Biochemist: The target is a PH domain-containing protein from Hirschia: MPKADMELDRWLKGLTQIIGEVLWRDWDPMDINEDPTSIDVYDPLVPGILRLLLNDAEPSEVADHLWKLEEEDLKLSVSQADTVDAANMLVNETHIYMDEHPQPNTYK

The starting minibinder is: KRRERRGEVIVRFLRLILRQAARRNPKAAEIVREIIKKLEKGPDDPRSMFVAVKAFFEEVEREEQ

Predicted complex (target, then binder):
Amino acid sequence: MPKADMELDRWLKGLTQIIGEVLWRDWDPMDINEDPTSIDVYDPLVPGILRLLLNDAEPSEVADHLWKLEEEDLKLSVSQADTVDAANMLVNETHIYMDEHPQPNTYK
Amino acid sequence: KRRERRGEVIVRFLRLILRQAARRNPKAAEIVREIIKKLEKGPDDPRSMFVAVKAFFEEVEREEQ
């Protein structure tokens, strides 16, 4: 296996963990984050959000994605302000991660 | 707060992620239908359903070769 593929995989796993933690900590539509054993419960939703963030989605686009999950799939009546706050956190934490951990590439 | 019962929201969440998994892996679809059927009757313990769904996702990941 090329070392560059291993570095990219490790980088993606780190960002995946960040996104999952933000969803659990700051979004938590099931209201279960008082139980620390639930920390990975939102991980199945991460790939869709990761795709948005890697394509430089605006916070409003991330918020629209979360809002669809809340309204259409979970049948929740939530404050749009709370959803926007979670989306901003996802974008901000992703930017912090990318600043601290440049995405591996082989092109110069 | 949200005013919905937490158990109902958890069941909807499990249904969502199970349907996504079934679309990705057709061999898993029959197991997913069984789990969804149990969810429709209302789980006694939503936490035990998390454990079962997590085990299912781990098995699906192994079979994606």

All structures and binding outcomes here are predicted, not measured.

Does the binder candidate Arg12Asn/Phe50Ile favour binding or disfavour it?

Structural biologist: It favours predicted binding and becomes the template, the best design so far, on which further candidates are built. In helix 1, Arg12 rests against target Leu74 and Lys75; asparagine gives up Lys75 but adds a hydrogen bond to the Leu74 backbone. In helix 3, Ile50 only grazes target Ile32 and Val41, where phenylalanine packs. The binder shifts, bringing its Arg47 against Ile32. Neither substitution can be credited alone.

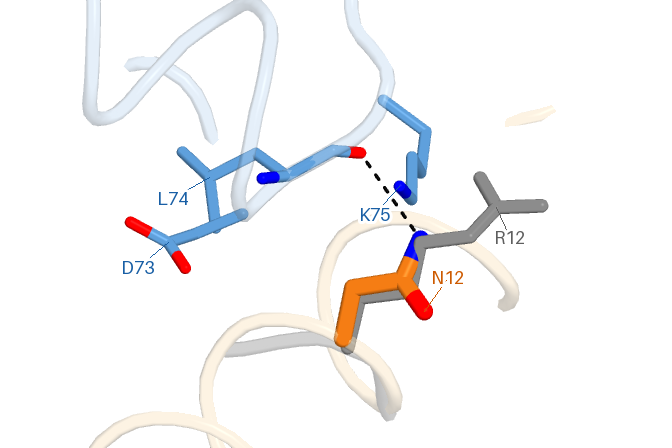
Arg12Asn beside target Leu74 and Lys75, with the old side chain gray, the new one orange and target residues blue. In every panel, a dashed line is a polar contact in that particular model; the description keeps to bonds found in a majority of the models.

Biochemist: How does Phe57Met look for binding?

Structural biologist: Promising: predicted binding improves, so the template takes it. Either side chain at this helix 3 position only brushes target Pro44, while binder Arg6 gains packing against target Asp31. The local contacts do little to explain the gain.

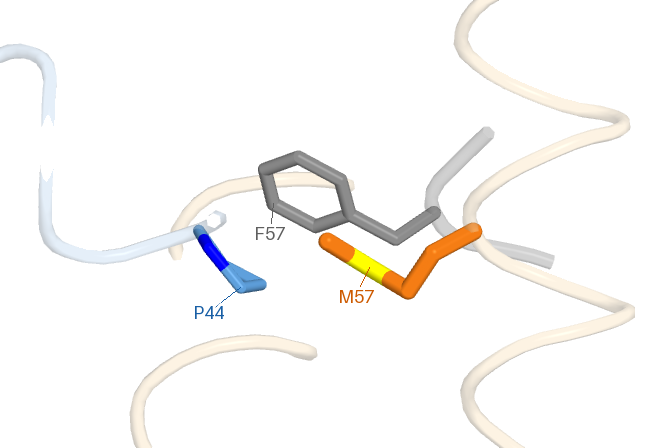
Phe57Met beside target Pro44.

Biochemist: Is Phe13Tyr bad news for binding?

Structural biologist: Neither good nor bad in the prediction, so Phe13 stays. Both rings reach from helix 1 to target Met30, Val41, Tyr42, Leu45 and Leu74. Tyrosine adds a hydrogen bond to the Val41 backbone, but binder Arg6 loses target Asp31 and binder Leu16 loses Leu45, perhaps cancelling any benefit.

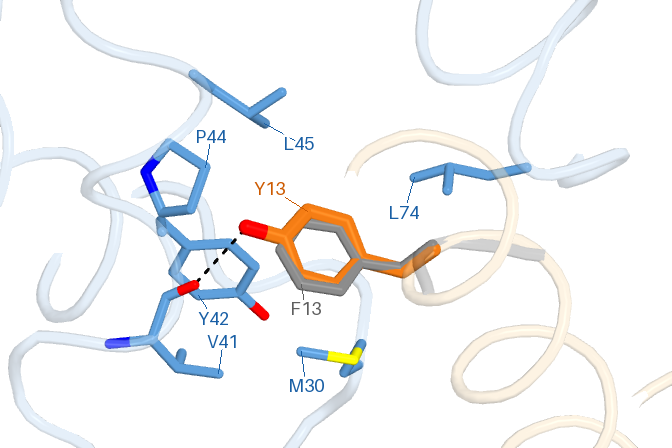
Phe13Tyr among target Met30, Val41, Tyr42, Leu45 and Leu74.

Biochemist: Does the Leu16Phe candidate bind more tightly or more loosely than the template?

Structural biologist: It is expected to bind about as well, and is not kept. Leu16, in helix 1, contacts target Leu45 and Asp73. The larger ring also reaches target Leu69, with no evident advantage.

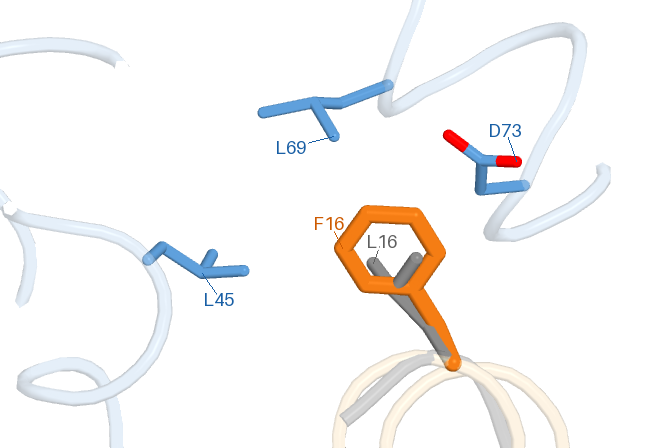
Leu16Phe beside target Leu45, Leu69 and Asp73.

Biochemist: Does Met57Gln favour binding or disfavour it?

Structural biologist: It disfavours modelled binding, so methionine remains. Glutamine actually packs against target Pro44, which methionine only skims, so contact alone does not explain this. A polar amide may offer little to proline's nonpolar ring.

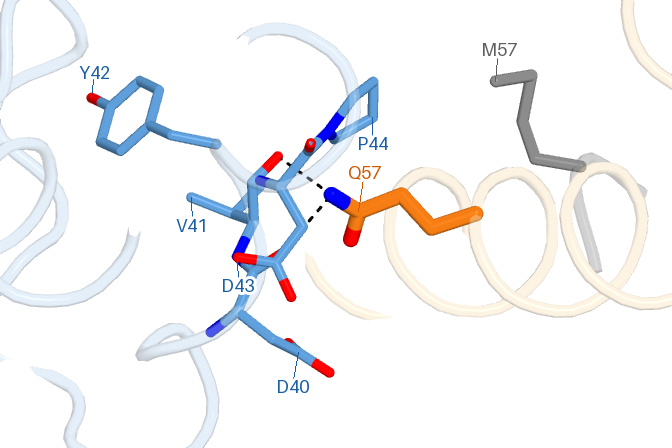
Met57Gln near target Asp43 and Pro44.

Biochemist: How does Val9Tyr/Phe13Leu look?

Structural biologist: Very poor; predicted binding deteriorates sharply, and the template stands. In helix 1, Val9 lies against target Met30, Leu74 and Leu76, beside the hydrophobic patch that binder Phe13 occupies. The candidate cannot be placed reliably on the target. Enlarging one side chain and shrinking its neighbour may spoil the fit, but their effects cannot be separated.

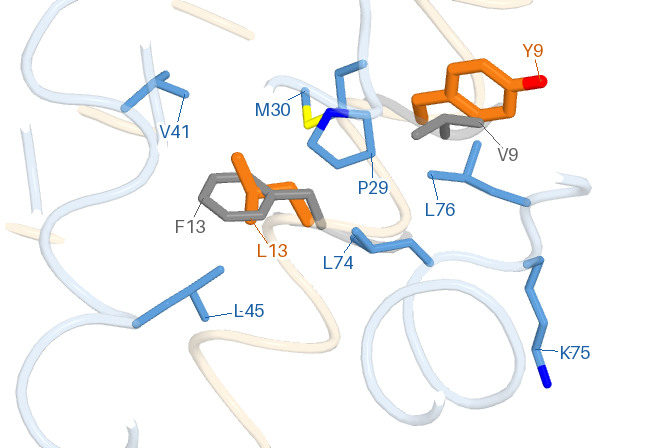
Val9Tyr/Phe13Leu with target Met30, Val41, Leu45, Leu74 and Leu76.

Biochemist: Is Arg6Lys/Gly7Asn bad news?

Structural biologist: No, it is good news for predicted binding, and this becomes the template. Arg6, in a binder loop, has packing, a salt bridge and a backbone hydrogen bond with target Asp31, whereas Lys6 has no lasting contact. Neither does glycine or asparagine at position 7, in helix 1.

The binder resettles: its Leu16 reaches target Leu69, its Arg19 forms a salt bridge with target Asp73, and its Met49 meets target Met30. Those gains may outweigh some packing lost by binder Val9, Ile10 and Arg47, though which substitution is responsible is unknown.

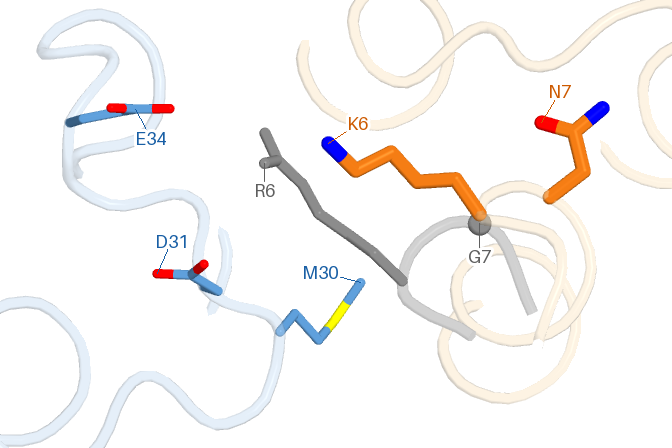
Arg6Lys/Gly7Asn near target Met30, Asp31 and Glu34.

Biochemist: Does Ile17Trp/Phe56Leu bind more tightly or more loosely than this template?

Structural biologist: Far more loosely, by prediction, so it is dropped. Ile17 in helix 1 and Phe56 in helix 3 both lean on target Pro44, and with both replaced no dependable binding arrangement emerges. Tryptophan could crowd the site, or leucine could leave a gap.

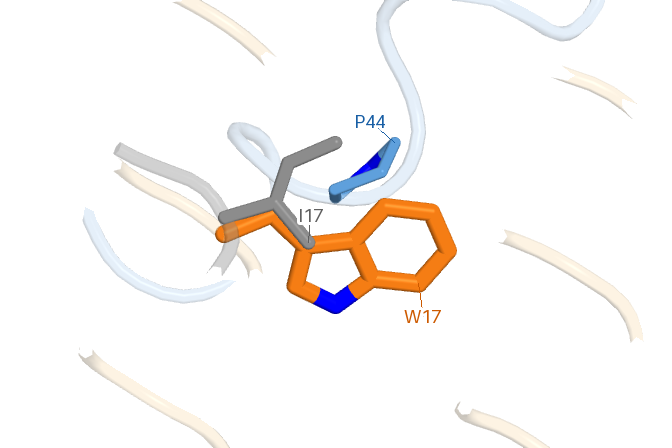
Ile17Trp beside target Pro44.

Biochemist: Does Phe13Arg favour binding or disfavour it?

Structural biologist: It strongly disfavours computed binding, and Phe13 is retained. Phenylalanine sits among target Met30, Val41, Tyr42, Leu45 and Leu74; with arginine, the binder's placement becomes uncertain. Burying a charge among those largely nonpolar side chains is probably too costly.

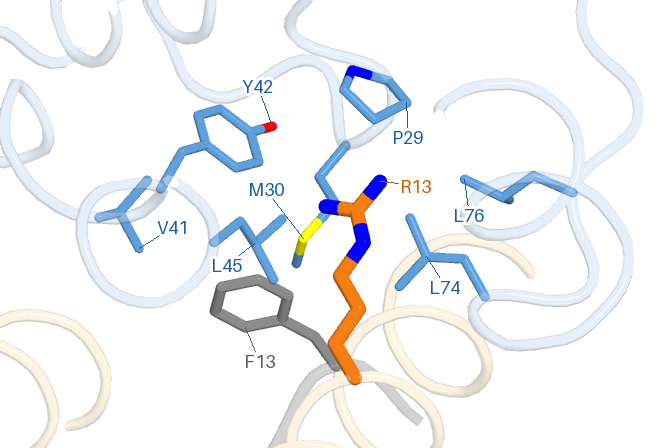
Phe13Arg laid onto the template's pose, among target Met30, Val41, Tyr42, Leu45 and Leu74.

Biochemist: How does Asn12His/Phe13Arg look for binding?

Structural biologist: Very poor again in the prediction, leaving the template unchanged. Besides the Phe13 ring, this removes the asparagine that bonds to the backbone of target Leu74, and no trustworthy complex results. Arg13 alone is already very damaging, so we learn only that histidine does not rescue it.

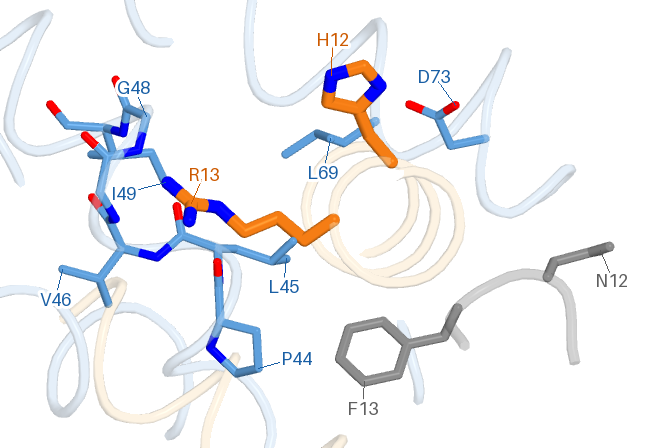
Asn12His/Phe13Arg laid onto the template's pose, with target Pro44, Leu45, Leu69 and Asp73.

Biochemist: Is Lys54Met bad news for binding?

Structural biologist: Yes, predicted binding weakens, so lysine stays. From helix 3, Lys54 makes a salt bridge with target Asp40 and a hydrogen bond to the backbone of target Thr37. Methionine makes neither and lies against target Val41 and Pro44. The binder moves, losing contacts that include its Arg19 bridge to target Asp73. The lysine's polar interactions may help set its orientation.

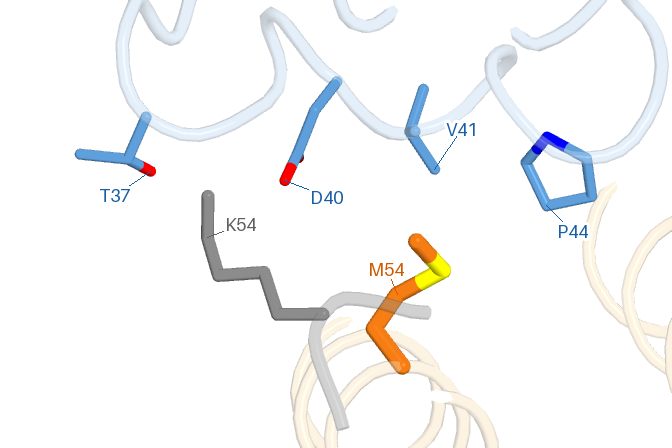
Lys54Met with target Thr37, Asp40, Val41 and Pro44.

Biochemist: Does Lys54Pro make binding tighter or looser?

Structural biologist: Much looser, as modelled, and it is discarded. Proline loses the same polar interactions and only just reaches target Asp40 and Val41. In the shifted complex, binder Leu16 leaves target Leu69 and binder Met49 leaves target Met30. Lacking a backbone amide hydrogen, proline may also distort helix 3.

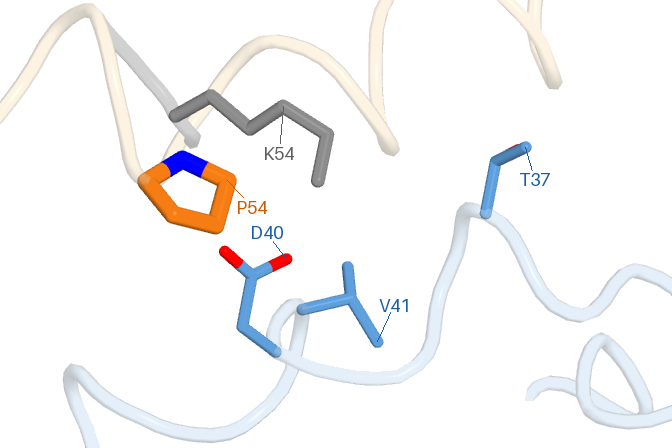
Lys54Pro near target Thr37, Asp40 and Val41.

Biochemist: Does Val53Tyr/Lys54Leu favour binding or disfavour it?

Structural biologist: It heavily disfavours predicted binding; neither substitution is kept. Val53, in helix 3, fits against target Val41 and Pro44, but tyrosine finds no stable partner. Leu54 takes over that surface, giving up lysine's polar bonds, and binder Phe56 comes off Pro44 as the binder shifts. Either change could contribute.

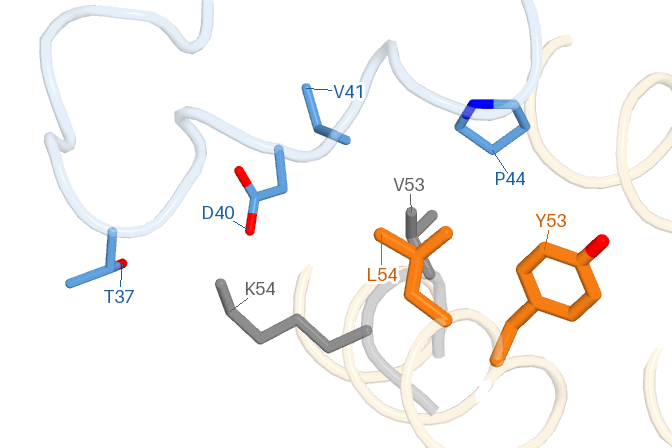
Val53Tyr/Lys54Leu with target Thr37, Asp40, Val41 and Pro44.

Biochemist: How does Met57Gln look on the present template?

Structural biologist: Unremarkable, with predicted binding about unchanged, so Met57 stays. Methionine now packs against target Asp43 and Pro44, which glutamine touches only lightly. Binder Arg5 gains contacts with target Pro29 and Met30, while binder Phe13 loses target Leu45. The Arg5 contacts may offset the cost glutamine carries on the earlier template.

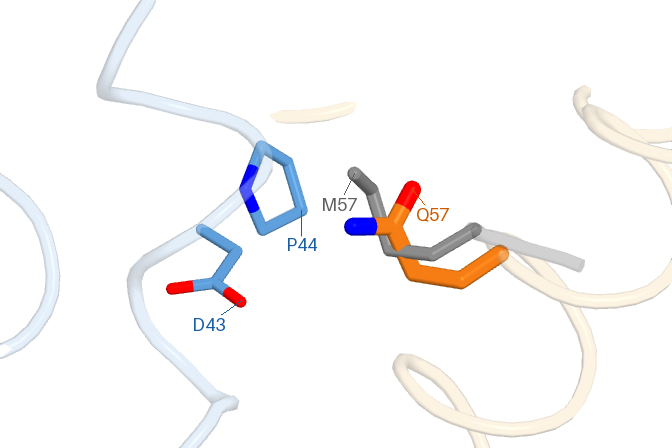
Met57Gln beside target Asp43 and Pro44.

Biochemist: Is Lys54Tyr bad news?

Structural biologist: Yes, very bad for computed binding, and the template holds. Tyrosine contacts target Val41 and Pro44 and hydrogen-bonds to the Val41 backbone, but abandons target Thr37 and Asp40. The binder shifts, its Leu16 losing target Leu45 and Leu69, and its Arg19 losing target Asp73. New packing again seems a poor exchange for lysine's charge pairing.

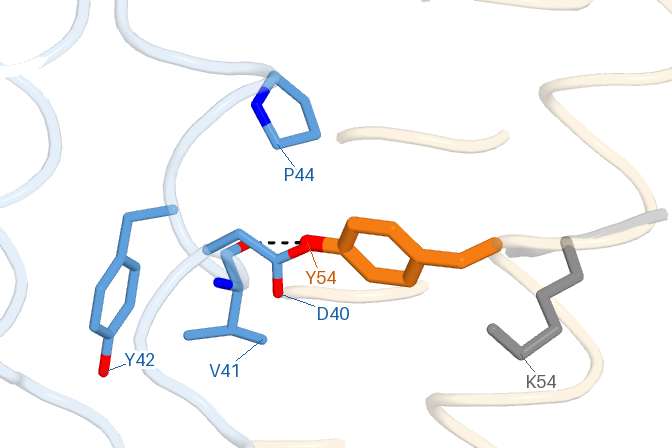
Lys54Tyr near target Asp40, Val41 and Pro44, with the old binder laid onto the new pose.

Biochemist: Does Asn12Val/Leu16Arg bind more tightly or more loosely than the template?

Structural biologist: Far more loosely in the prediction, so it is set aside. It has no convincing docked position, leaving the cause to inference. Valine cannot reproduce Asn12's side-chain hydrogen bond to target Leu74. Arginine brings charge to where Leu16 meets target Leu45 and Leu69, which may be costly even with target Asp73 nearby.

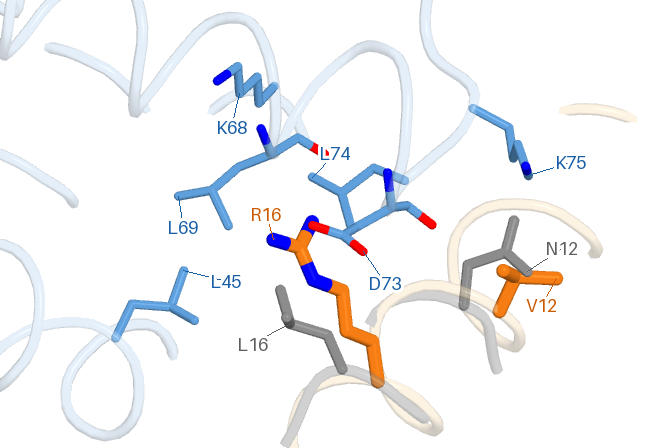
Asn12Val/Leu16Arg laid onto the template's pose, with target Leu45, Leu69, Asp73 and Leu74.

Biochemist: Does Leu16Met favour binding or disfavour it?

Structural biologist: It favours predicted binding and enters the template. Methionine keeps leucine's contacts with target Leu45, Leu69 and Asp73 and adds Leu74. Binder Ile17 and Gln20 now reach Leu45, and Gln20 also meets Leu69, although binder Phe13 loses Leu45 and binder Met57 loses target Asp43. A flexible, unbranched nonpolar chain may follow this surface better than leucine or a rigid ring.

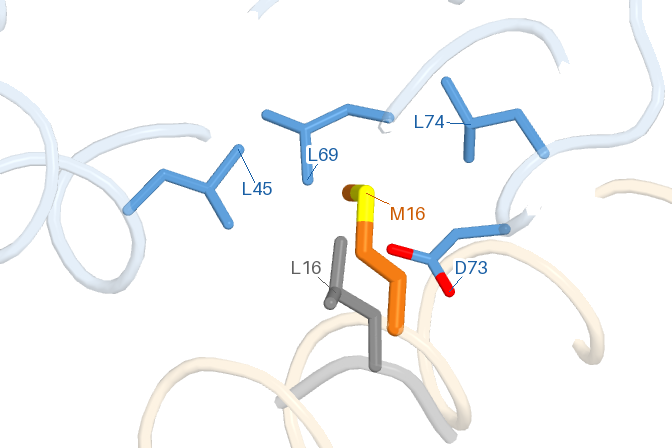
Leu16Met among target Leu45, Leu69, Asp73 and Leu74.

Biochemist: How does Phe13Tyr look with Met16 in place?

Structural biologist: Very poor; modelled binding falls steeply, so phenylalanine remains. Tyrosine keeps the ring's contacts, adds target Leu45 and again bonds to the backbone of target Val41. But the binder shifts: its Met16 loses target Leu74, its Ile17 loses Leu45, and its Arg19 loses target Asp73. Accommodating the hydroxyl seems to cost contacts elsewhere on both templates, tolerably on the earlier one but not here.

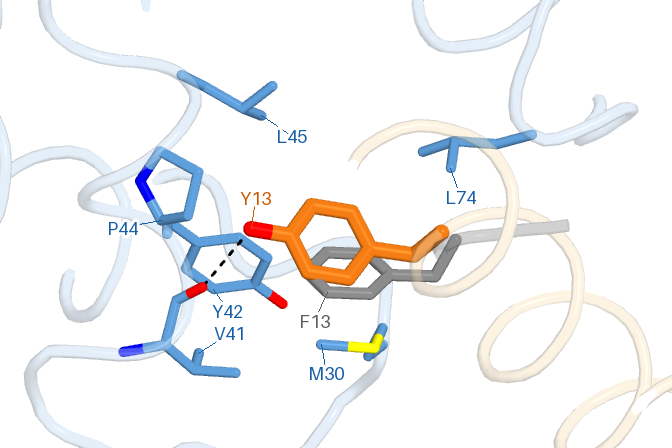
Phe13Tyr with target Met30, Val41, Tyr42, Leu45 and Leu74.

Biochemist: Is Lys6Arg/Val51Arg bad news for binding?

Structural biologist: Yes, predicted binding is far weaker, and the pair is not adopted. Arg6 regains its salt bridge to target Asp31 and contacts target Met30, while position 51, in helix 3, has no persistent target contact either way. As the binder moves, its Met16 loses target Leu69 and Leu74, and its Ile17 loses target Leu45. Arg6 may draw it out of a better arrangement, but an effect of Arg51 cannot be excluded.

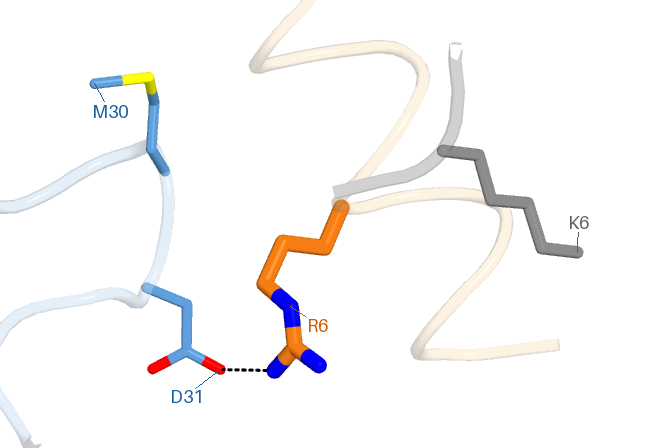
Lys6Arg near target Met30 and Asp31, with the old binder laid onto the new pose.

Biochemist: Which design is best overall?

Structural biologist: The template carrying Arg6Lys/Gly7Asn/Arg12Asn/Leu16Met/Phe50Ile/Phe57Met. It is predicted to bind far better than the starting design, with a confidently modelled interface.

Its sequence is: KRRERKNEVIVNFLRMILRQAARRNPKAAEIVREIIKKLEKGPDDPRSMIVAVKAFMEEVEREEQ

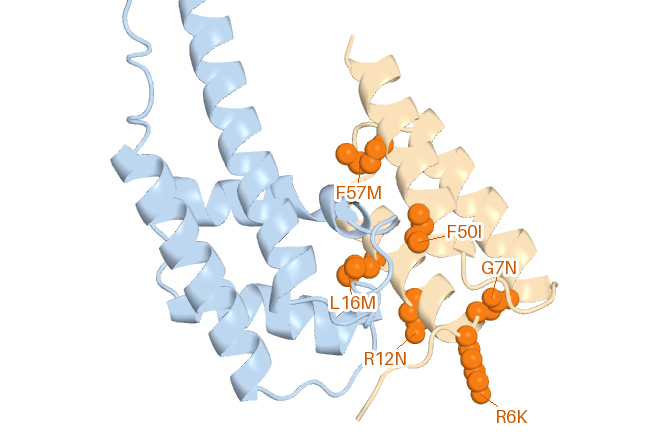
The final complex, with the target pale blue, the binder pale orange and side chains that differ from the start as orange spheres.

Biochemist: What does this target want from a binder?

Structural biologist: The predictions favour a closely fitted nonpolar centre with polar bonds around it. On helix 1, that means phenylalanine at 13 against target Met30, Val41, Tyr42 and Leu74, and flexible methionine at 16 against target Leu45, Leu69 and Leu74, flanked by the binder's aliphatic Val9 and Ile17. Binder Asn12 bonds to the Leu74 backbone, while binder Arg19 and Gln20 engage target Asp73.

On helix 3, nonpolar Met49 and Ile50 cover target Ile32, binder Val53, Phe56 and Met57 gather around target Pro44, and binder Arg47 pairs with target Asp35. Lysine is preferred at 54 over every replacement tried, although its bridge to target Asp40 is not among the final model's contacts.

The predictions argue against charge or a hydroxyl at 13 and uncharged replacements at 54. From paired substitutions only, they also caution against bulky rings at 9, 17 or 53 and arginine at 6 or 16. An added hydrogen bond or salt bridge brings no predicted gain here when it comes at the expense of the packing around binder position 16.